Interviewer: The site on this bacterial GIY-YIG domain-containing protein mixes greasy side chains, charged groups and a strand offering hydrogen bonds. How does a 64-residue minibinder cover the greasy parts while giving the polar ones partners to replace water?

The target is: MDLWHVYILKCCDGTLYTGIAKDVVARVKKHNSGQGAKYTRGRLPVELLYTESVGPHGDALRREMEIKRMSAGKKRKLVYSG

The starting binder is: QKEKAKEIKKELIKFGNRFQTIVIRIVLKAEKNGDGNKKVSREAEELLKYQQYFVKRVLKKLKQ

Here is the predicted structure of the unmutated complex.
């Protein structure tokens, strides 16, 4: 089983970015080097706030969509409560 | 009870996620600080591998 993770970044403007990766360390470094998503490239540096181990890629994609639909308040609960 | 065992496994996953987040933040800080923290970064990366291996096993058991 491949182990995919969902992660949440805090951008420099205080907004949150949600993504998935097998290697979160490498992915965050890619964001901070300016080689990540367009959204984060304009809002560097980014800080890792949350990771969640999910499992298969499809499950991680579904979890990512679920998190992206959350209100800001619900995302903050997730980040600080798990 | 079987429902309590499933809840305990879910709580272990939540704990593992928070632990993983902390360890990854340590790795990222150590690498930003340069060569002076190479040993810290290597130790943290090993902890991360063990933690992810543990979580993988727990996730497998939850699906069974």
């Amino acid at each position: 089983m491949d182990l995919w993770h969902v992660y949440i970044l805090k951008c420099c403007d205080g907004t949150l970015y949600t993504g998935i990766a097998k290697d979160v360390v490498a992915r965050v470094k890619k964001h901070n080097s300016g080689q990540g998503a367009k959204y984060t490239r304009g809002r560097l540096p980014v800080e890792l706030l949350y990771t969640e181990s999910v499992g298969p890629h499809g499950d991680a994609l579904r979890r990512e969509m679920e998190i992206k639909r959350m209100s800001a308040g619900k995302k903050r609960k997730l980040v600080y409560s798990g | 009870q079987k429902e309590k065992a499933k809840e305990i496994k879910k709580e272990l996953i939540k704990f593992g996620n928070r632990f993983q987040t902390i360890v990854i933040r340590i790795v990222l800080k150590a690498e930003k600080n340069g060569d002076g923290n190479k040993k810290v970064s290597r130790e943290a990366e090993e902890l991360l591998k063990y933690q992810q291996y543990f979580v993988k096993r727990v996730l497998k058991k939850l699906k069974q």

Designer: It uses two helices. The first lies along the target's strand, around T51 and S53, and reaches the target helix carrying V25 and K29. The second sits by the target's N-terminus. Every structure and outcome here is a computer prediction, and none is a measurement.

Interviewer: Each round mutates the parent sequence, meaning the best binder so far. What does Q20N do to the strength of the complex?

Designer: It is predicted to weaken it. Q20, in the binder's first helix, hydrogen-bonds to target T51 and S53. Asparagine has the same amide but is a carbon shorter and only grazes them, so reach probably matters.

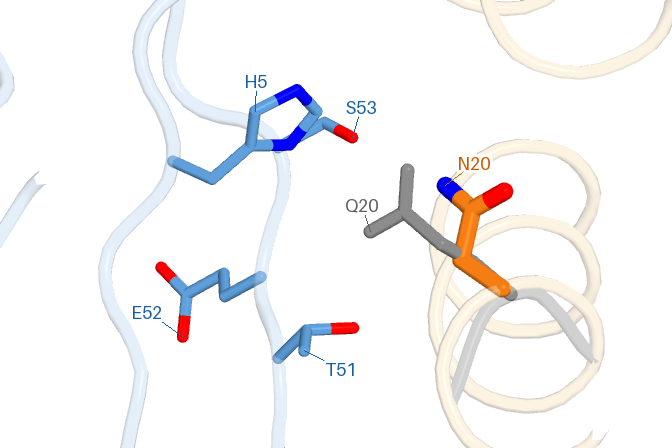
Q20N, with the old side chain gray, the new one orange, and target H5, T51, E52 and S53 blue. These views use one predicted model apiece and draw its polar contacts as dashes; the text counts only contacts that most of the models share.

Interviewer: In what direction, if any, does Q20K+V55L move binding?

Designer: Downward, in the prediction. Lysine hydrogen-bonds to target H5 and S53, but neither it nor binder T21 bonds to the side chain of target T51 any longer. On the second helix, V55 skims target S53, while leucine finds no lasting contact. Either mutation could be responsible.

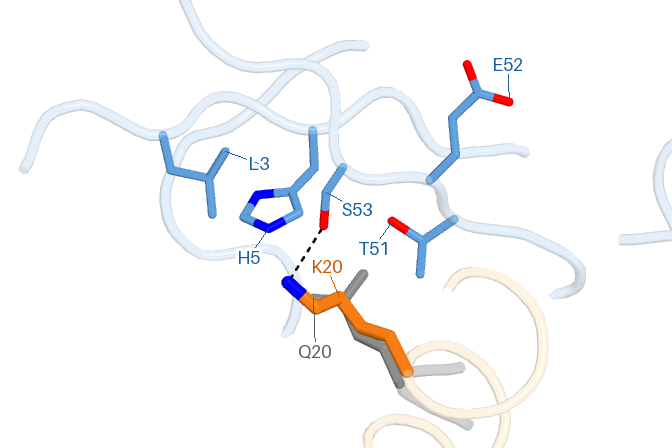
Q20K beside target L3, H5, T51, E52 and S53.

Interviewer: How would you characterise the impact of E31D on the bound state?

Designer: The modelled bound state is about as stable as before, so the parent sequence stays. Late in the first helix, either acid rests against target K29 and forms a salt bridge. The flexible lysine presumably accommodates the shorter partner.

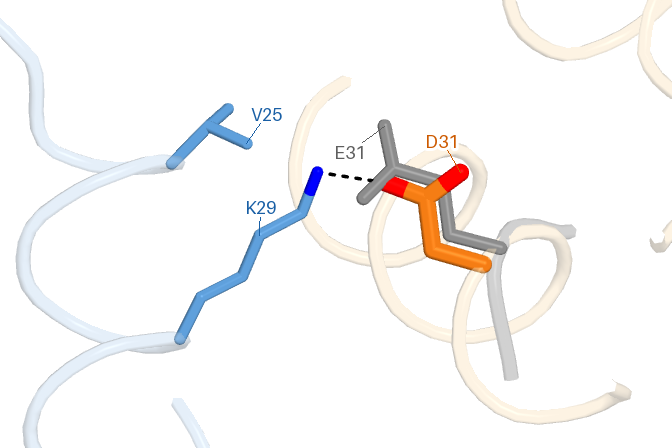
E31D with target V25 and K29.

Interviewer: Suppose I claim N17Y+L28V binds better than the parent sequence. Do you agree?

Designer: No, it is predicted to bind far worse. In the first helix, N17 lies against target E52 and bonds to the backbone of target S53, while L28 meets target V28 and K29. The variant cannot be placed reliably, so added bulk at one spot and lost reach at the other are only possible causes.

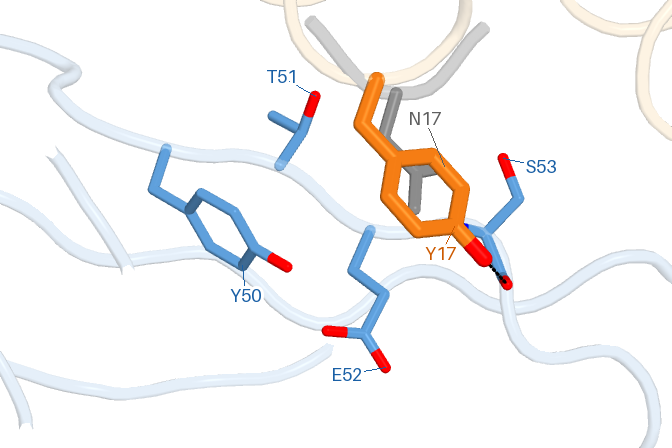
N17Y near target Y50, T51, E52 and S53.

Interviewer: Does Q20N+R25H weaken or strengthen binding?

Designer: It greatly weakens computed binding. Asparagine keeps the bond to target T51 but loses target S53. R25, midway along the first helix, forms a salt bridge with target E47 and leans on target L48. Histidine stays against that leucine and bonds to its backbone, but the bridge disappears, as might be expected of a shorter, mostly neutral side chain.

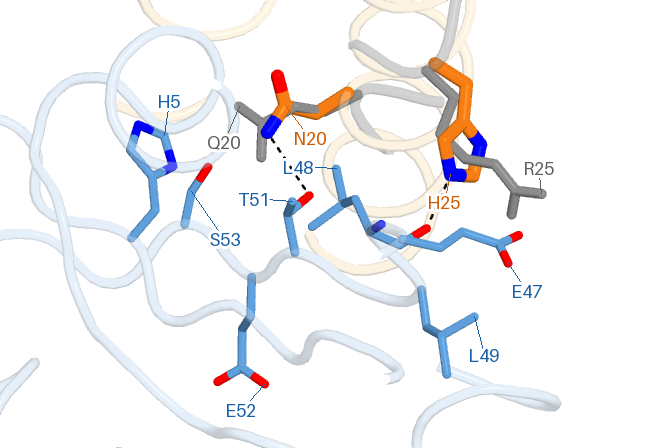
Q20N+R25H with target H5, E47, L48, T51 and S53.

Interviewer: What does R18M+Q20H do to affinity?

Designer: It reduces predicted affinity. R18, in the first helix, hydrogen-bonds to the backbone of target Y80, whereas methionine has no side-chain donor and makes no stable contact. Histidine touches target H5 and V24 and bonds to target T51, but not target S53. The extra packing apparently fails to repay the lost bonds.

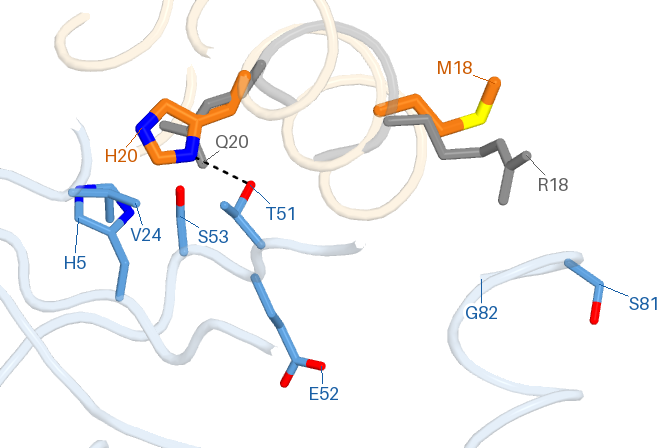
R18M+Q20H among target H5, V24, T51, S53 and S81.

Interviewer: What happens to the strength of the complex with R18N+T21I?

Designer: The modelled complex weakens. N18 loses the bond to target Y80. Binder T21 bonds to both the backbone and side chain of target T51, while isoleucine, lacking a hydroxyl, merely rests on target Y50 and T51. Binder R25 also loses its salt bridge, so several polar losses may contribute.

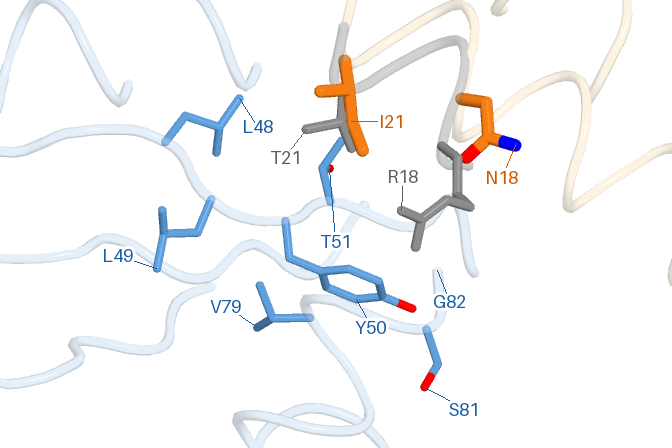
R18N+T21I with target L48, Y50, T51, V79 and S81.

Interviewer: Which way, if any, does R18T+Q20N move binding?

Designer: Predicted binding goes down. Threonine gives up the bond to target Y80, and asparagine reaches target T51 but not S53. A new backbone bond between binder N17 and target T51 seems insufficient compensation.

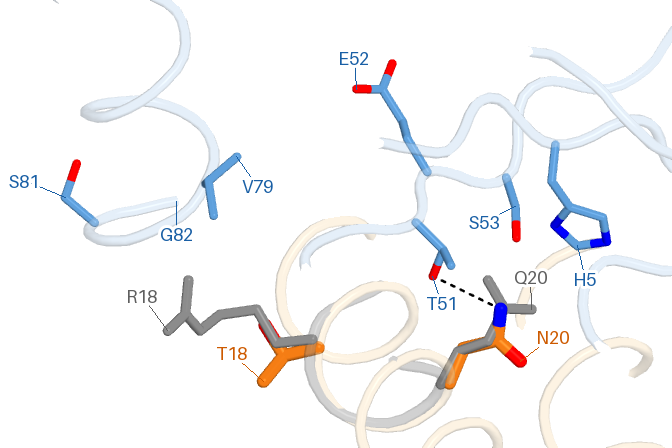
R18T+Q20N alongside target H5, T51, S53, V79 and S81.

Interviewer: How does R25L+L28R affect the bound state?

Designer: It is predicted to destabilise it severely. No trustworthy arrangement emerges, so I can only reason from the old contacts. Leucine cannot form the salt bridge with target E47, and arginine would put positive charge beside the target's hydrophobic V28 and positive K29.

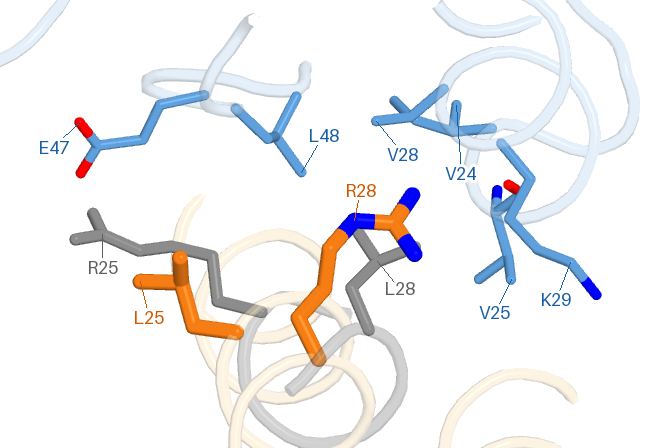
R25L+L28R laid onto the parent sequence's pose, with target V28, K29, E47 and L48.

Interviewer: My claim is that E31F+N33A is a better binder than the parent sequence. Agree or disagree?

Designer: Agree, it is predicted to bind better, and it becomes the parent sequence. F31 gives up the salt bridge but still lies against target K29, where its ring may cover the lysine's hydrocarbon stem. Nearby binder position 33 has no persistent target contact before or after, though alanine may favor the helix. Their contributions can't be separated.

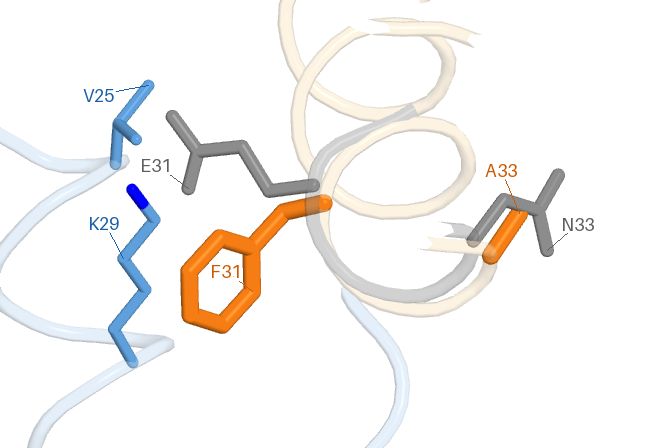
E31F+N33A with target V25 and K29.

Interviewer: Does V27I strengthen or weaken binding?

Designer: It strengthens modelled binding and is carried forward. Both side chains sit against target V25 from the first helix. Isoleucine's extra carbon plausibly fills that hydrophobic contact more snugly.

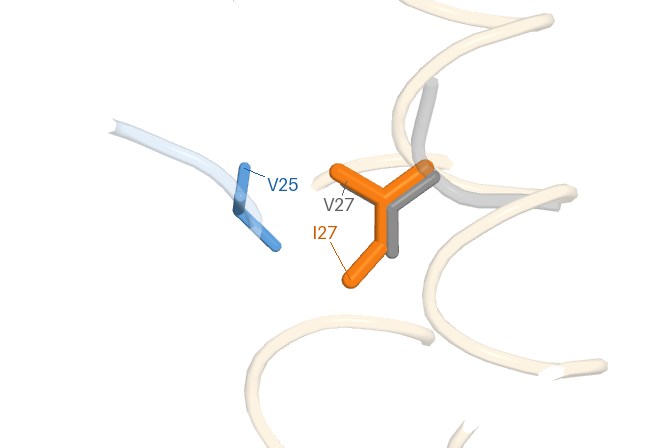
V27I next to target V25.

Interviewer: What is the effect of N17D+Q20N on affinity?

Designer: Expected affinity falls sharply. In this parent sequence Q20 bonds to target H5, T51 and S53, and asparagine loses those bonds. Binder K63 also loses its salt bridge with target D59. D17 actually adds hydrogen bonds to the strand, but it sets a negative charge against target E52, which may be costly.

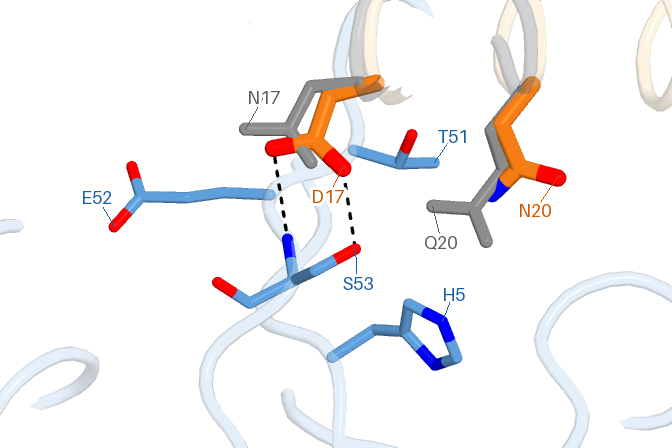
N17D+Q20N beside target H5, T51, E52 and S53.

Interviewer: What does T21V+L59F do to the complex's strength?

Designer: It weakens it greatly in the prediction. Valine is shaped like threonine but trades the hydrogen bonds to target T51 for plain packing, and binder Q20 loses its bond there too. On the second helix, L59 touches target S53, while phenylalanine also spreads over target M1, L3 and V54. I suspect the missing hydroxyl, as with T21I, but neither round isolates it.

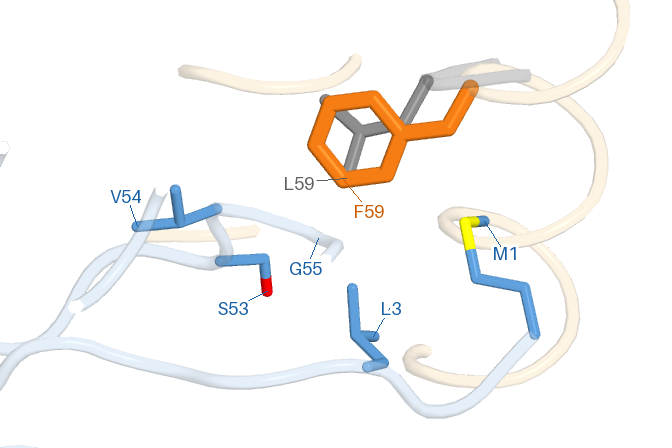
L59F amid target M1, L3, S53, V54 and G55.

Interviewer: Does F31D+K56A move binding in either direction?

Designer: Computed binding stays about level, so the parent sequence keeps F31 and K56. Aspartate restores the salt bridge with target K29. On the second helix, alanine loses the lysine's packing and hydrogen bond with target M1. The effects may cancel, or both may be small.

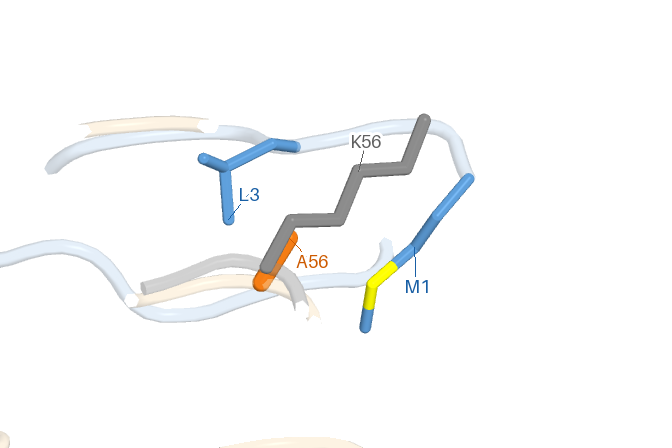
K56A near target M1 and L3.

Interviewer: How would you describe the bound state with F19I+V55I?

Designer: It is predicted to be more stable, and both mutations join the parent sequence. I55 settles against target S53, which valine only brushes. Binder position 19, in the first helix, holds no regular target contact either way. The closer packing is a plausible cause, though F19I could act through the binder's own fold.

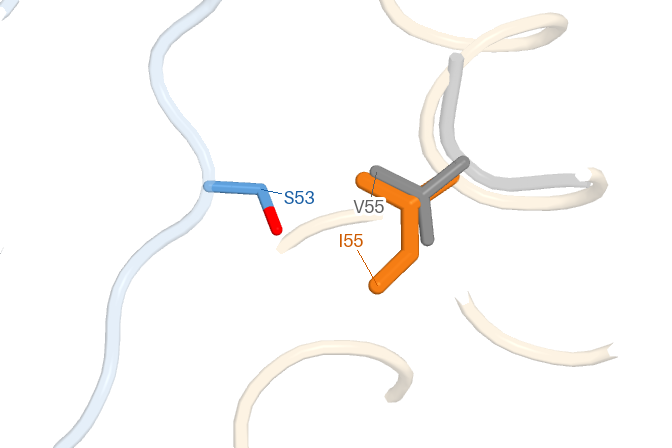
V55I beside target S53.

Interviewer: Say I claim N17Y alone improves on the parent sequence. Would you agree?

Designer: I disagree, as its predicted binding is far worse. Tyrosine retains the contact with target E52 and the bond to the backbone of target S53, and some packing appears elsewhere. The contacts don't explain the drop.

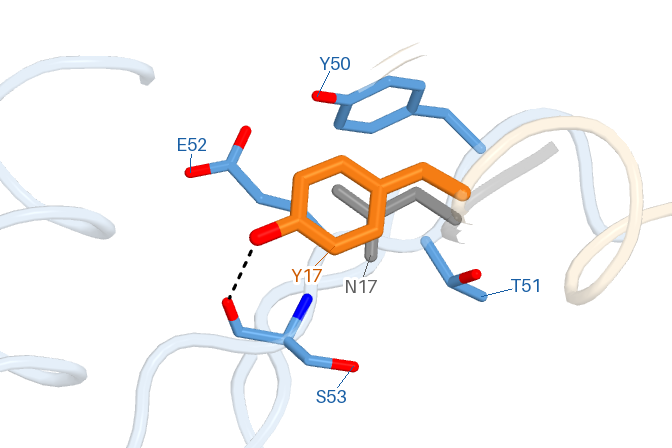
N17Y with target Y50, T51, E52 and S53.

Interviewer: Which design comes out best overall?

Designer: The one carrying F19I+V27I+E31F+N33A+V55I. It is predicted to bind far better than the start, with a confidently modelled interface.

Its sequence is: QKEKAKEIKKELIKFGNRIQTIVIRIILKAFKAGDGNKKVSREAEELLKYQQYFIKRVLKKLKQ

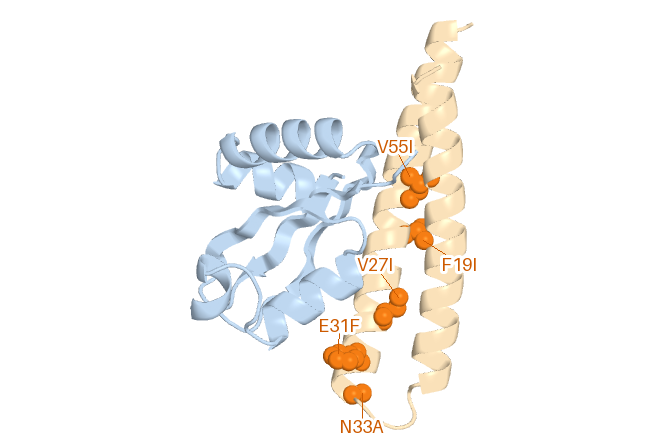
The final complex, with the target pale blue, the binder pale orange and the side chains that differ from the start as orange spheres.

Interviewer: What does this target want from a binder?

Designer: The predictions favor a polar centre of precise length along the target's strand. That means asparagine at binder position 17, glutamine at 20 to reach target H5, T51 and S53, and threonine at 21 to bond with target T51. They also favor keeping binder R18 for the target's C-terminal backbone and binder R25 for target E47, although the evidence for 18, 21 and 25 comes only from paired mutations.

Against the target's helix they favor hydrophobic side chains: binder I24, which is never varied, L28, and isoleucine over valine at 27. Target K29 accepts an acid or a ring at binder position 31, with phenylalanine in the best design. On the binder's second helix, that design puts I55 and L59 against target S53, Q52 by target H5, K56 by target M1 and K63 opposite target D59.

The predictions argue against tyrosine at binder position 17 and shortening Q20. Less certainly, they disfavor an acid at 17, removing the hydroxyl at 21, losing the charge at 25, and shrinking or charging L28. Added hydrophobic contact looks most promising around the polar centre, where it leaves the hydrogen bonds to the strand intact.